A phenylalanine on one of the target's strands lies between side chains from two helices of the starting binder, in a site that also includes prolines and basic residues. The target is the UPF0311 protein EOP39_02145 from Pseudomonadota, possibly a single domain of it, and the design is a 65-residue minibinder.

Target sequence: MHLFSRRSTLLLCLSALLSCATARAADAPPPGPQTEFAFEEVVTLSPAVQVGRTAQGHRQYIPITGGHFKGPRIKGRVLPGGWDWQLVRPDGHVEIDASYMLQAEDGTVIHVHNRGTLFKQADGSFDIKTVADFEAPLGKHQWLSESRFIGTLGPAPEGEKGPAVLIRFYRLR

Starting binder sequence: MKSEASRLVEEFEELAKSTNLSPEARALLALARAMASGFDDDDDDDPDIVDFMRDALEYARRSAR

The two are predicted to dock like this:
Amino acid sequence: MHLFSRRSTLLLCLSALLSCATARAADAPPPGPQTEFAFEEVVTLSPAVQVGRTAQGHRQYIPITGGHFKGPRIKGRVLPGGWDWQLVRPDGHVEIDASYMLQAEDGTVIHVHNRGTLFKQADGSFDIKTVADFEAPLGKHQWLSESRFIGTLGPAPEGEKGPAVLIRFYRLR
Amino acid sequence: MKSEASRLVEEFEELAKSTNLSPEARALLALARAMASGFDDDDDDDPDIVDFMRDALEYARRSAR
């Protein structure tokens, strides 16, 4: 009886310590994905065009009328003729689904598909993040088509006529 | 007669003139302007649009203080 209790006590203590250490290490969140700033843009908007209430919620689109963008690897202008296909949901979230063209300084045209949800938070704030895909021609700007990007929303510089927003894109690594 | 959405944007703009809005609140104001300007004066506002704009304005008031 004495041999069994001493050895069993030691093994149980070691197992408990290992389980506790393992549980704490397993509970620590892993590092998040890395991001790298790609470019920012000012996007000018014109008045929303109302579709109205649909089976999905309140549907509208916001025409994109122009703007400009700049970053370490690319800069240029936002072409007119795009739009943001928005849905205001009954749960208070706003879905963004924008499609538009950029033109780099070298004349290259690049398509943007920027999608996301403005999540209304319990405290009344909004969490505004998007995911963007770019379709660029093969060559100098091809790197835009080889990654997923996250977008954020901020205020446009003062002096813009009518509504405008600042969008920043970050490449997911 | 102004739509409720337009009236809320006017309140938001007055707040922006009288206080220093956070960057997030100024971005929300830009979106609200675009959304509200799509309604005719005589249109009934969609409750979901009005609720969004009320929530955004309430957030802006708290973040300005």
């Amino acid at each position: 009886m004495h041999l069994f209790s001493r050895r069993s006590t030691l093994l149980l203590c070691l197992s408990a310590l290992l389980s506790c250490a393992t549980a704490r290490a397993a509970d620590a969140p892993p590092p998040g994905p890395q991001t790298e700033f790609a470019f920012e843009e000012v996007v000018t908007l014109s008045p929303a065009v109302q579709v109205g209430r649909t089976a999905q919620g309140h549907r509208q689109y916001i025409p994109i009328t122009g703007g400009h963008f700049k970053g370490p690897r690319i800069k240029g202008r936002v072409l007119p003729g795009g739009w943001d296909w928005q849905l205001v949901r009954p749960d208070g979230h706003v879905e963004i689904d924008a499609s538009y063209m950029l033109q780099a300084e070298d004349g290259t045209v690049i398509h943007v598909h920027n999608r996301g949800t403005l999540f209304k938070q319990a405290d009344g704030s909004f969490d505004i993040k998007t995911v963007a895909d770019f379709e660029a021609p093969l060559g100098k700007h091809q790197w835009l088509s080889e990654s997923r990007f996250i977008g954020t929303l901020g205020p446009a510089p003062e002096g813009e006529k009518g509504p405008a927003v600042l969008i920043r894109f970050y490449r997911l690594r | 007669m102004k739509s409720e959405a337009s009236r809320l944007v006017e309140e938001f703009e007055e707040l922006a003139k009288s206080t220093n809005l956070s960057p997030e609140a100024r971005a929300l104001l830009a979106l609200a302007r675009a959304m509200a300007s799509g309604f005719d004066d005589d249109d009934d506002d969609d409750p979901d649009i009005v609720d969004f704009m009320r929530d955004a304005l309430e957030y802006a008031r708290r973040s300005a203080r």

That phenylalanine, target F126, meets L28 in helix 2 and F52 in helix 3 of the binder. Each round makes one or more swaps in the working design, the best binder up to that point. All structures and outcomes here are computed predictions, not measurements, and real binding may differ.

## Round 1: D48L

Binder D48, in helix 3, forms a salt bridge with target R53 and rests against P90. D48L yields a binder that is predicted to grip the target more firmly than the starting design, and the swap is kept.

The leucine nestles among target R53, G57, H58, V88, R89 and P90. Elsewhere, binder Y59 reaches target F126, while binder P23 leaves target P155. Despite its arginines, this patch seems to reward nonpolar packing more than charge pairing, perhaps because the arginine stems and neighbouring side chains offer ample hydrocarbon surface.

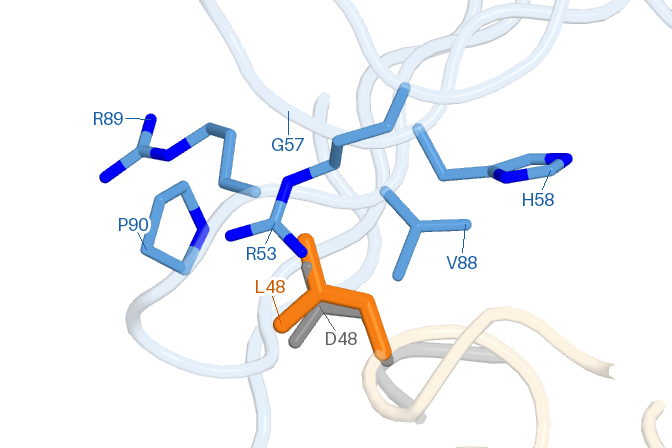
D48L, with the old side chain in gray, the new one in orange, and target R53, G57, H58, V88, R89 and P90 in blue. In every panel, a dashed line is a polar contact in that particular model; the description keeps to bonds found in a majority of the models.

## Round 2: S37G

Binder S37, in helix 2, lies against target P47. The binder with S37G is predicted to outbind the working design and takes its place.

The glycine backbone makes a hydrogen bond to target Q50. Glycine usually costs a helix some stability, but here losing the side chain may let the main chain settle closer to the target.

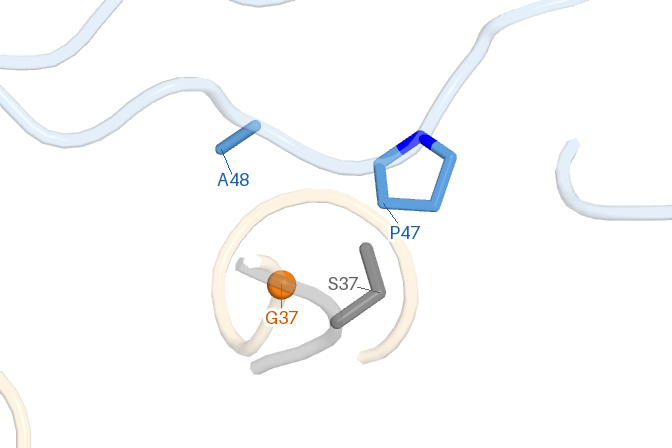
S37G beside target P47 and A48.

## Round 3: G37M

This swap puts a long side chain on the new glycine, whose backbone bonds to target Q50. With G37M, the binder's modelled hold on the target loosens, so G37 stays.

The methionine touches target P47 and P163, but the bond to Q50 disappears. Binder M35 also parts from target V94, and binder A56 from target F126. Since glycine beats both serine and methionine, a side chain here probably props the helix away from the surface.

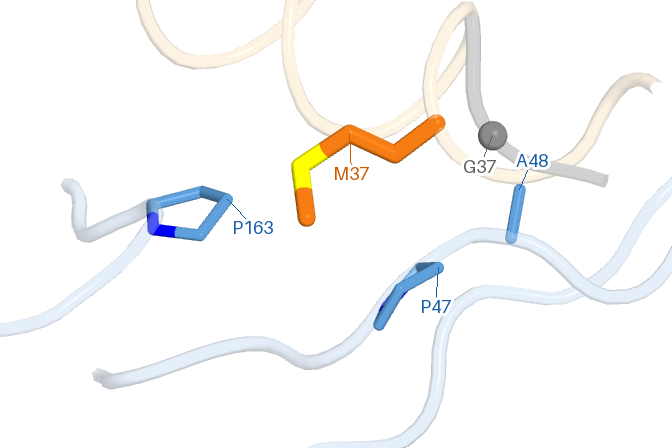
G37M with target P47, A48 and P163.

## Round 4: M35S

Binder M35, in helix 2, has a backbone hydrogen bond to target Q50 and leans on Q60 and V94. M35S yields a binder expected to grip less firmly than the working design, and it is dropped.

Serine keeps the backbone bond and adds a hydrogen bond to target Q60, but gives up the methionine's packing. Binder G37 loses its bond to target Q50, and binder A56 its contact with target F126. A small polar group apparently cannot replace the space-filling of a long nonpolar one.

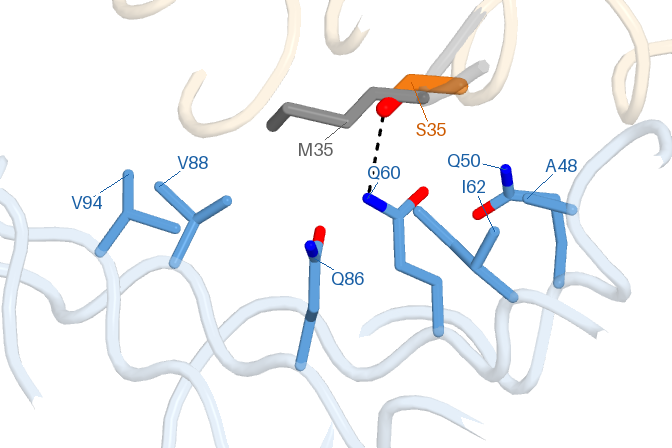
M35S among target A48, Q50, Q60, I62, Q86, V88 and V94.

## Round 5: L48F+F52Y

In helix 3, binder L48 contacts target R53, G57, H58 and P90, while binder F52 contacts target V94, L118 and F126. The binder with L48F+F52Y is predicted to underperform the working design by a wide margin, and neither swap is kept.

Both new residues retain the old partners, and F48 adds target V88 and R89, although binder M35 slips off target Q60. These contacts do not explain so large a drop. The ring at 48 may crowd its pocket, or the tyrosine hydroxyl may be costly to bury, but the pair cannot be separated.

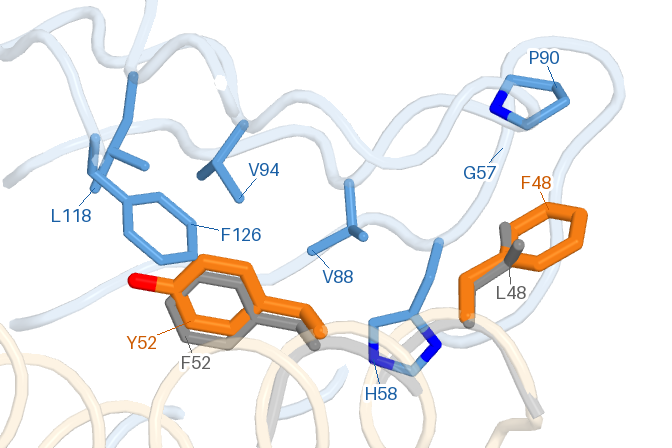
L48F+F52Y with target G57, H58, V88, P90, V94, L118 and F126.

## Round 6: E24L+A27L

In helix 2, binder E24 has no lasting contact with the target, and binder A27 sits on target L153, G154 and P155. With E24L+A27L, the predicted hold on the target tightens, and both swaps join the working design.

L24 now meets target F126, and L27 keeps the alanine's partners while extending to target V165. The gain comes even though binder M35, G37 and A56 lose their respective contacts with target V94, Q50 and F126. Fuller burial of nonpolar surface is the likely reason, though neither leucine can be credited alone.

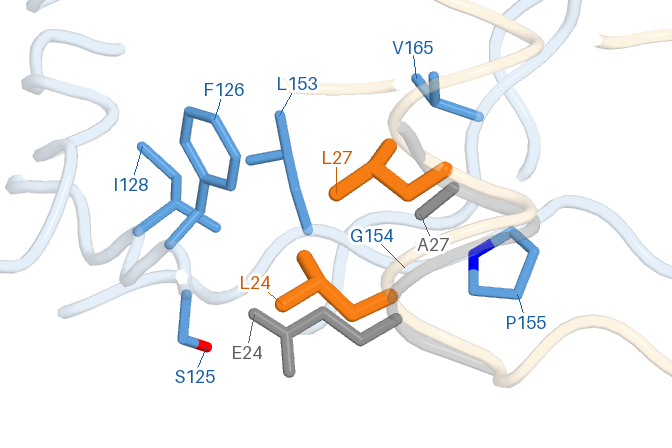
E24L+A27L facing target S125, F126, I128, L153, G154, P155 and V165.

## Round 7: R26K

Binder R26, in helix 2, lies along target P155. R26K yields a binder computed to grip about as firmly as the working design, which keeps its arginine.

The lysine still touches target P155 and adds a salt bridge with E158. An ion pair exposed to water often gains little over leaving both charges solvated, which may be the case here.

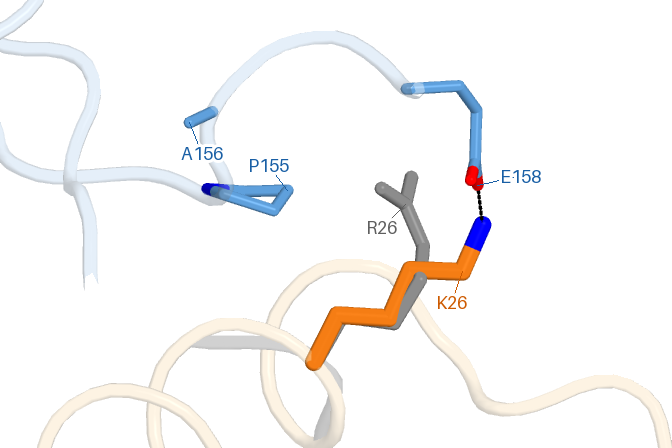
R26K near target P155, A156 and E158.

## Round 8: M53I

Binder M53, in helix 3, does not consistently touch the target. The binder with M53I roughly matches the working design in predicted binding, and the swap is set aside.

The isoleucine also stays off the target, which probably explains the neutral result. Binder M35 regains target V94 without evident benefit.

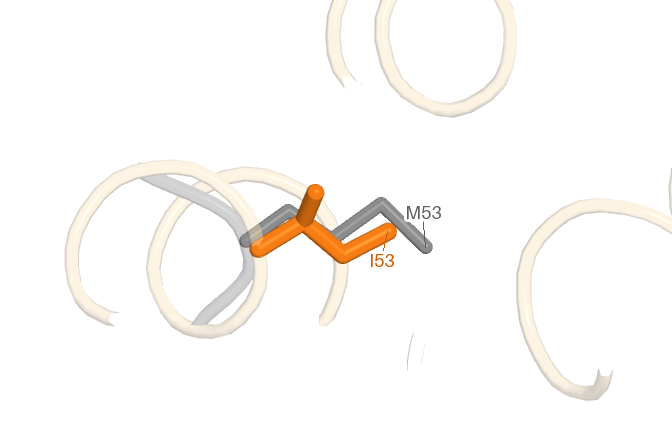
M53I, with no target residue near enough to show.

## Round 9: D42G

Binder D42 belongs to the acidic loop between helices 2 and 3 and has no regular partner on the target. With D42G, the modelled hold is essentially unchanged, and D42 remains.

Glycine finds no partner either, suggesting that neither charge nor added flexibility at this position matters much to the interface.

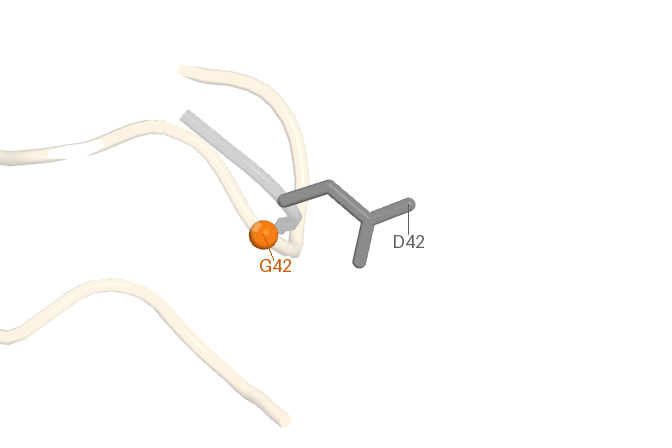
D42G, with no target residue within drawing range.

## Round 10: I49V+S63T

In helix 3, binder I49 presses on target H58 and V88, whereas binder S63 makes no sustained contact. I49V+S63T yields a binder expected to grip about as firmly as the working design, so neither swap is adopted.

The shorter valine holds target H58 but no longer reaches V88, and T63 stays clear of the target. The loss may be tolerable because binder L48 also covers V88.

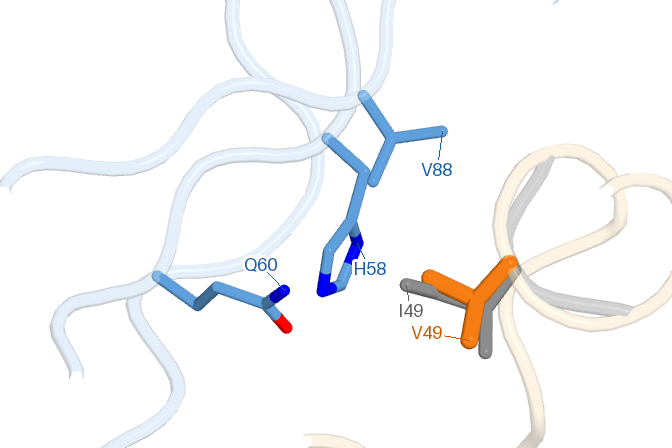
I49V with target H58, Q60 and V88.

## Round 11: L24F

Binder L24 rests on target F126. The binder with L24F is predicted to be on a par with the working design, and leucine is retained.

The phenylalanine spreads across target L118, F126 and I128, and binder R62 gains a hydrogen bond to the backbone of target G124. The broader contact brings no clear advantage, possibly because leucine already supplies most of the useful burial.

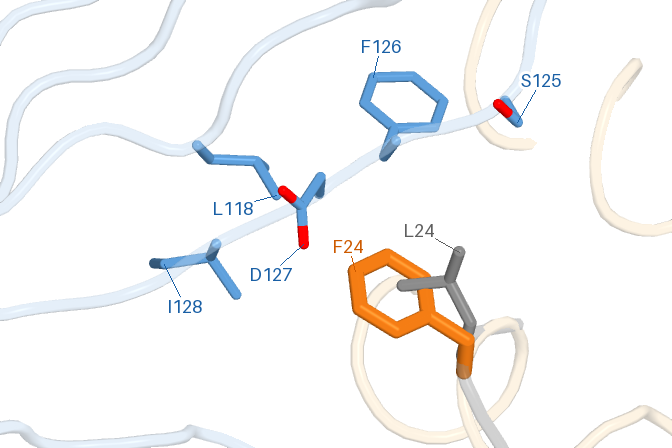
L24F against target L118, S125, F126, D127 and I128.

## Round 12: G38I

Binder G38, at the end of helix 2, only grazes target P47, A48 and Q50. With G38I, the computed hold on the target loosens, and the swap is discarded.

Despite its bulk, the isoleucine merely brushes target P47. Binder F39 loses target H58, while binder M35 picks up target V94. A branched side chain may not fit where the helix turns into the loop, forcing the binder to sit differently.

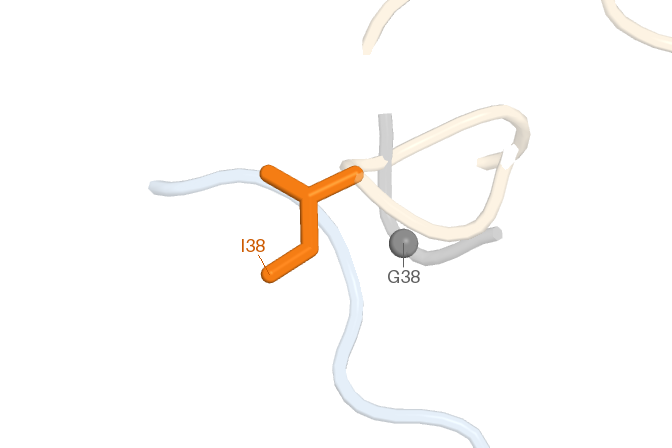
G38I, with the old binder overlaid on the new pose and no target residue close enough to draw.

## Round 13: F39Y+D40K

In the loop, binder F39 lies against target Q50 and H58, and binder D40 has no persistent contact. F39Y+D40K yields a binder predicted to grip about as firmly as the working design, which is left as it is.

The tyrosine keeps target Q50 but not H58, and K40 engages nothing despite its reversed charge. The contact between position 39 and target H58 thus looks dispensable, so its loss alone is unlikely to explain the G38I result.

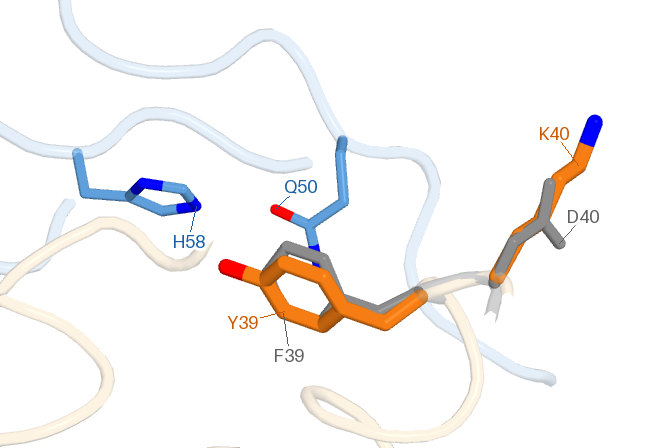
F39Y+D40K beside target Q50 and H58.

## Round 14: R26F+F39L

Binder R26 touches target P155, and binder F39 touches target Q50 and H58. The binder with R26F+F39L is expected to roughly match the working design, and neither swap is carried forward.

F26 stays on target P155, while L39 retains only Q50. Binder M35 recovers target V94, and binder G37 its backbone bond to target Q50. Both edited positions appear permissive, although opposing effects could be cancelling.

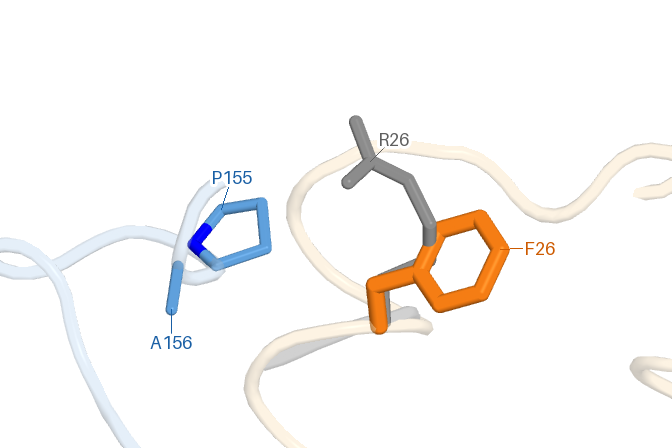
R26F next to target P155 and A156.

## Round 15: R26V

Binder R26, on target P155, is now changed alone. With R26V, the predicted hold stays much the same, and the arginine stays in place.

Valine meets target P155 just as arginine, lysine and phenylalanine do. The proline seems to need only some hydrocarbon to lean on, whatever the charge of the side chain providing it.

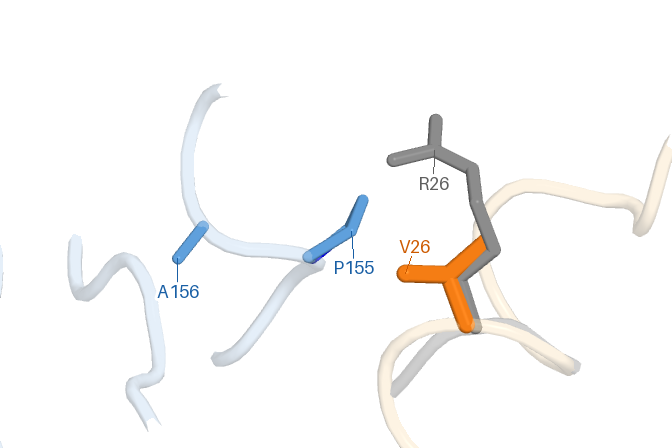
R26V with target P155 and A156.

## Round 16: A34S+L48E

Binder A34, in helix 2, shares a main-chain hydrogen bond with target A48 and fits against I62 and P163. Binder L48 sits among target R53, G57, H58, V88 and P90. A34S+L48E yields a binder modelled to grip less firmly than the working design, and both swaps are rejected.

S34 keeps the hydrogen bond but loses the packing. E48 forms a salt bridge with target R53 and touches G57, V88, R89 and P90, but not H58. Binder D46 trades its own salt bridge with R53 for a bond to that residue's backbone. Binder L27 also loses target V165, while binder M35 gains target V88 and V94.

The new ion pair therefore seems only to displace an existing one. Placing polar groups on nonpolar surfaces is the probable cost, in line with round 1, but either swap could be responsible.

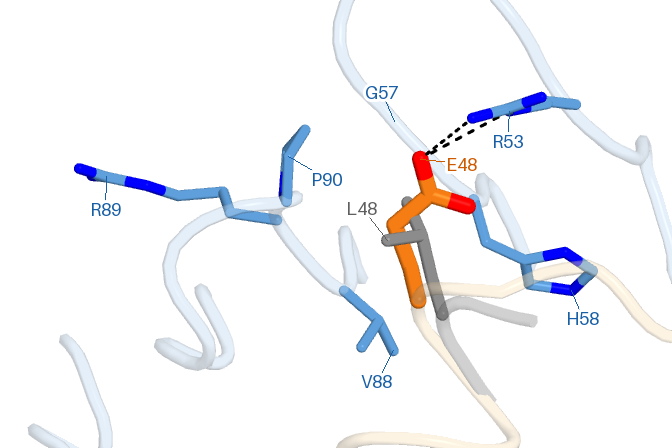
L48E among target R53, G57, H58, V88, R89 and P90.

## Round 17: A30Q+F39L

Binder A30, in helix 2, just skims target P163 and A164, and binder F39 contacts target Q50 and H58. The binder with A30Q+F39L is about level with the working design in predicted binding, and the swaps are not retained.

Q30 hydrogen-bonds to the backbone of target A164, and L39 again keeps only Q50. Binder G37 regains its bond to target Q50, and binder I49 loses target V88. The glutamine's bond may do little more than replace one made with water.

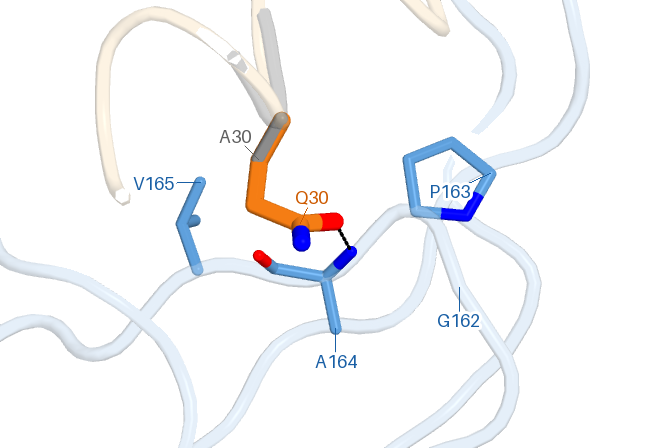
A30Q alongside target G162, P163, A164 and V165.

## Round 18: L24M

Binder L24, which contacts target F126, is exchanged for a more flexible nonpolar residue. With L24M, the expected hold on the target is about the same, and L24 stays.

Methionine also rests on target F126, although binder F52 loses touch with that ring. Leucine, phenylalanine and methionine perform alike, so nonpolar character probably matters more here than exact shape.

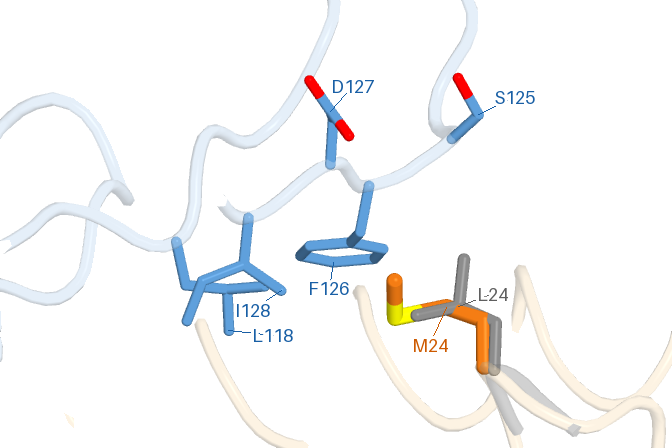
L24M with target L118, S125, F126, D127 and I128.

## The final design and what the target favors

The best design overall is the one from round 6, carrying E24L+A27L+S37G+D48L. It is predicted to bind far better than the starting design, and its interface is modelled with confidence.

Final binder sequence: MKSEASRLVEEFEELAKSTNLSPLARLLLALARAMAGGFDDDDDDDPLIVDFMRDALEYARRSAR

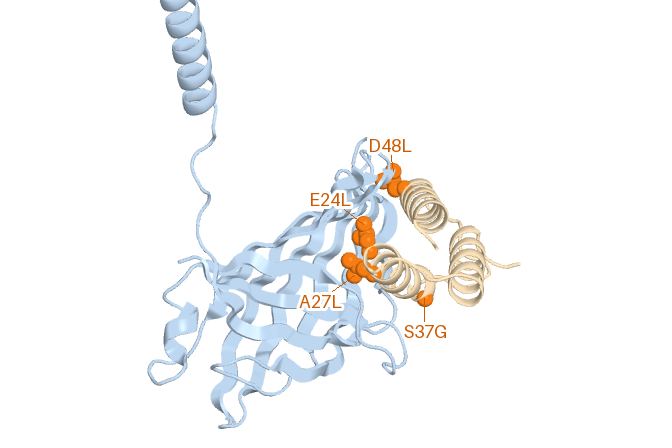
The whole final complex, with the target in pale blue, the binder in pale orange and the side chains that differ from the start as orange spheres.

The predictions favor medium-sized nonpolar side chains at the main packing sites. The clearest case is leucine at binder position 48, in the pocket formed by target R53, G57, H58, V88 and P90. Leucines at 24 and 27 help as a pair, covering target F126 and the surface around L153 and V165, and phenylalanine or methionine serves equally well at 24. Binder L28 and F52 complete the cluster around target F126.

Near the end of helix 2, the predictions favor a close fit. Binder A34 and M35 make backbone hydrogen bonds to target A48 and Q50, methionine is preferred over serine at 35, and glycine is the best residue tried at 37 and 38. Binder D46 and D55 form salt bridges with target R53 and K120, and binder R62 bonds to the backbone of target D123, though no swap tests these positions. Positions 26, 30, 39 and 49 tolerate the changes tried, and the extra polar contacts from 26 and 30 bring no predicted gain.

The predictions argue against bulk at binder positions 37 and 38, a small polar residue at 35, and an acid at 48 despite the nearby target arginines. They also disfavor the polar pair A34S+L48E and, most strongly, the larger aromatic pair L48F+F52Y.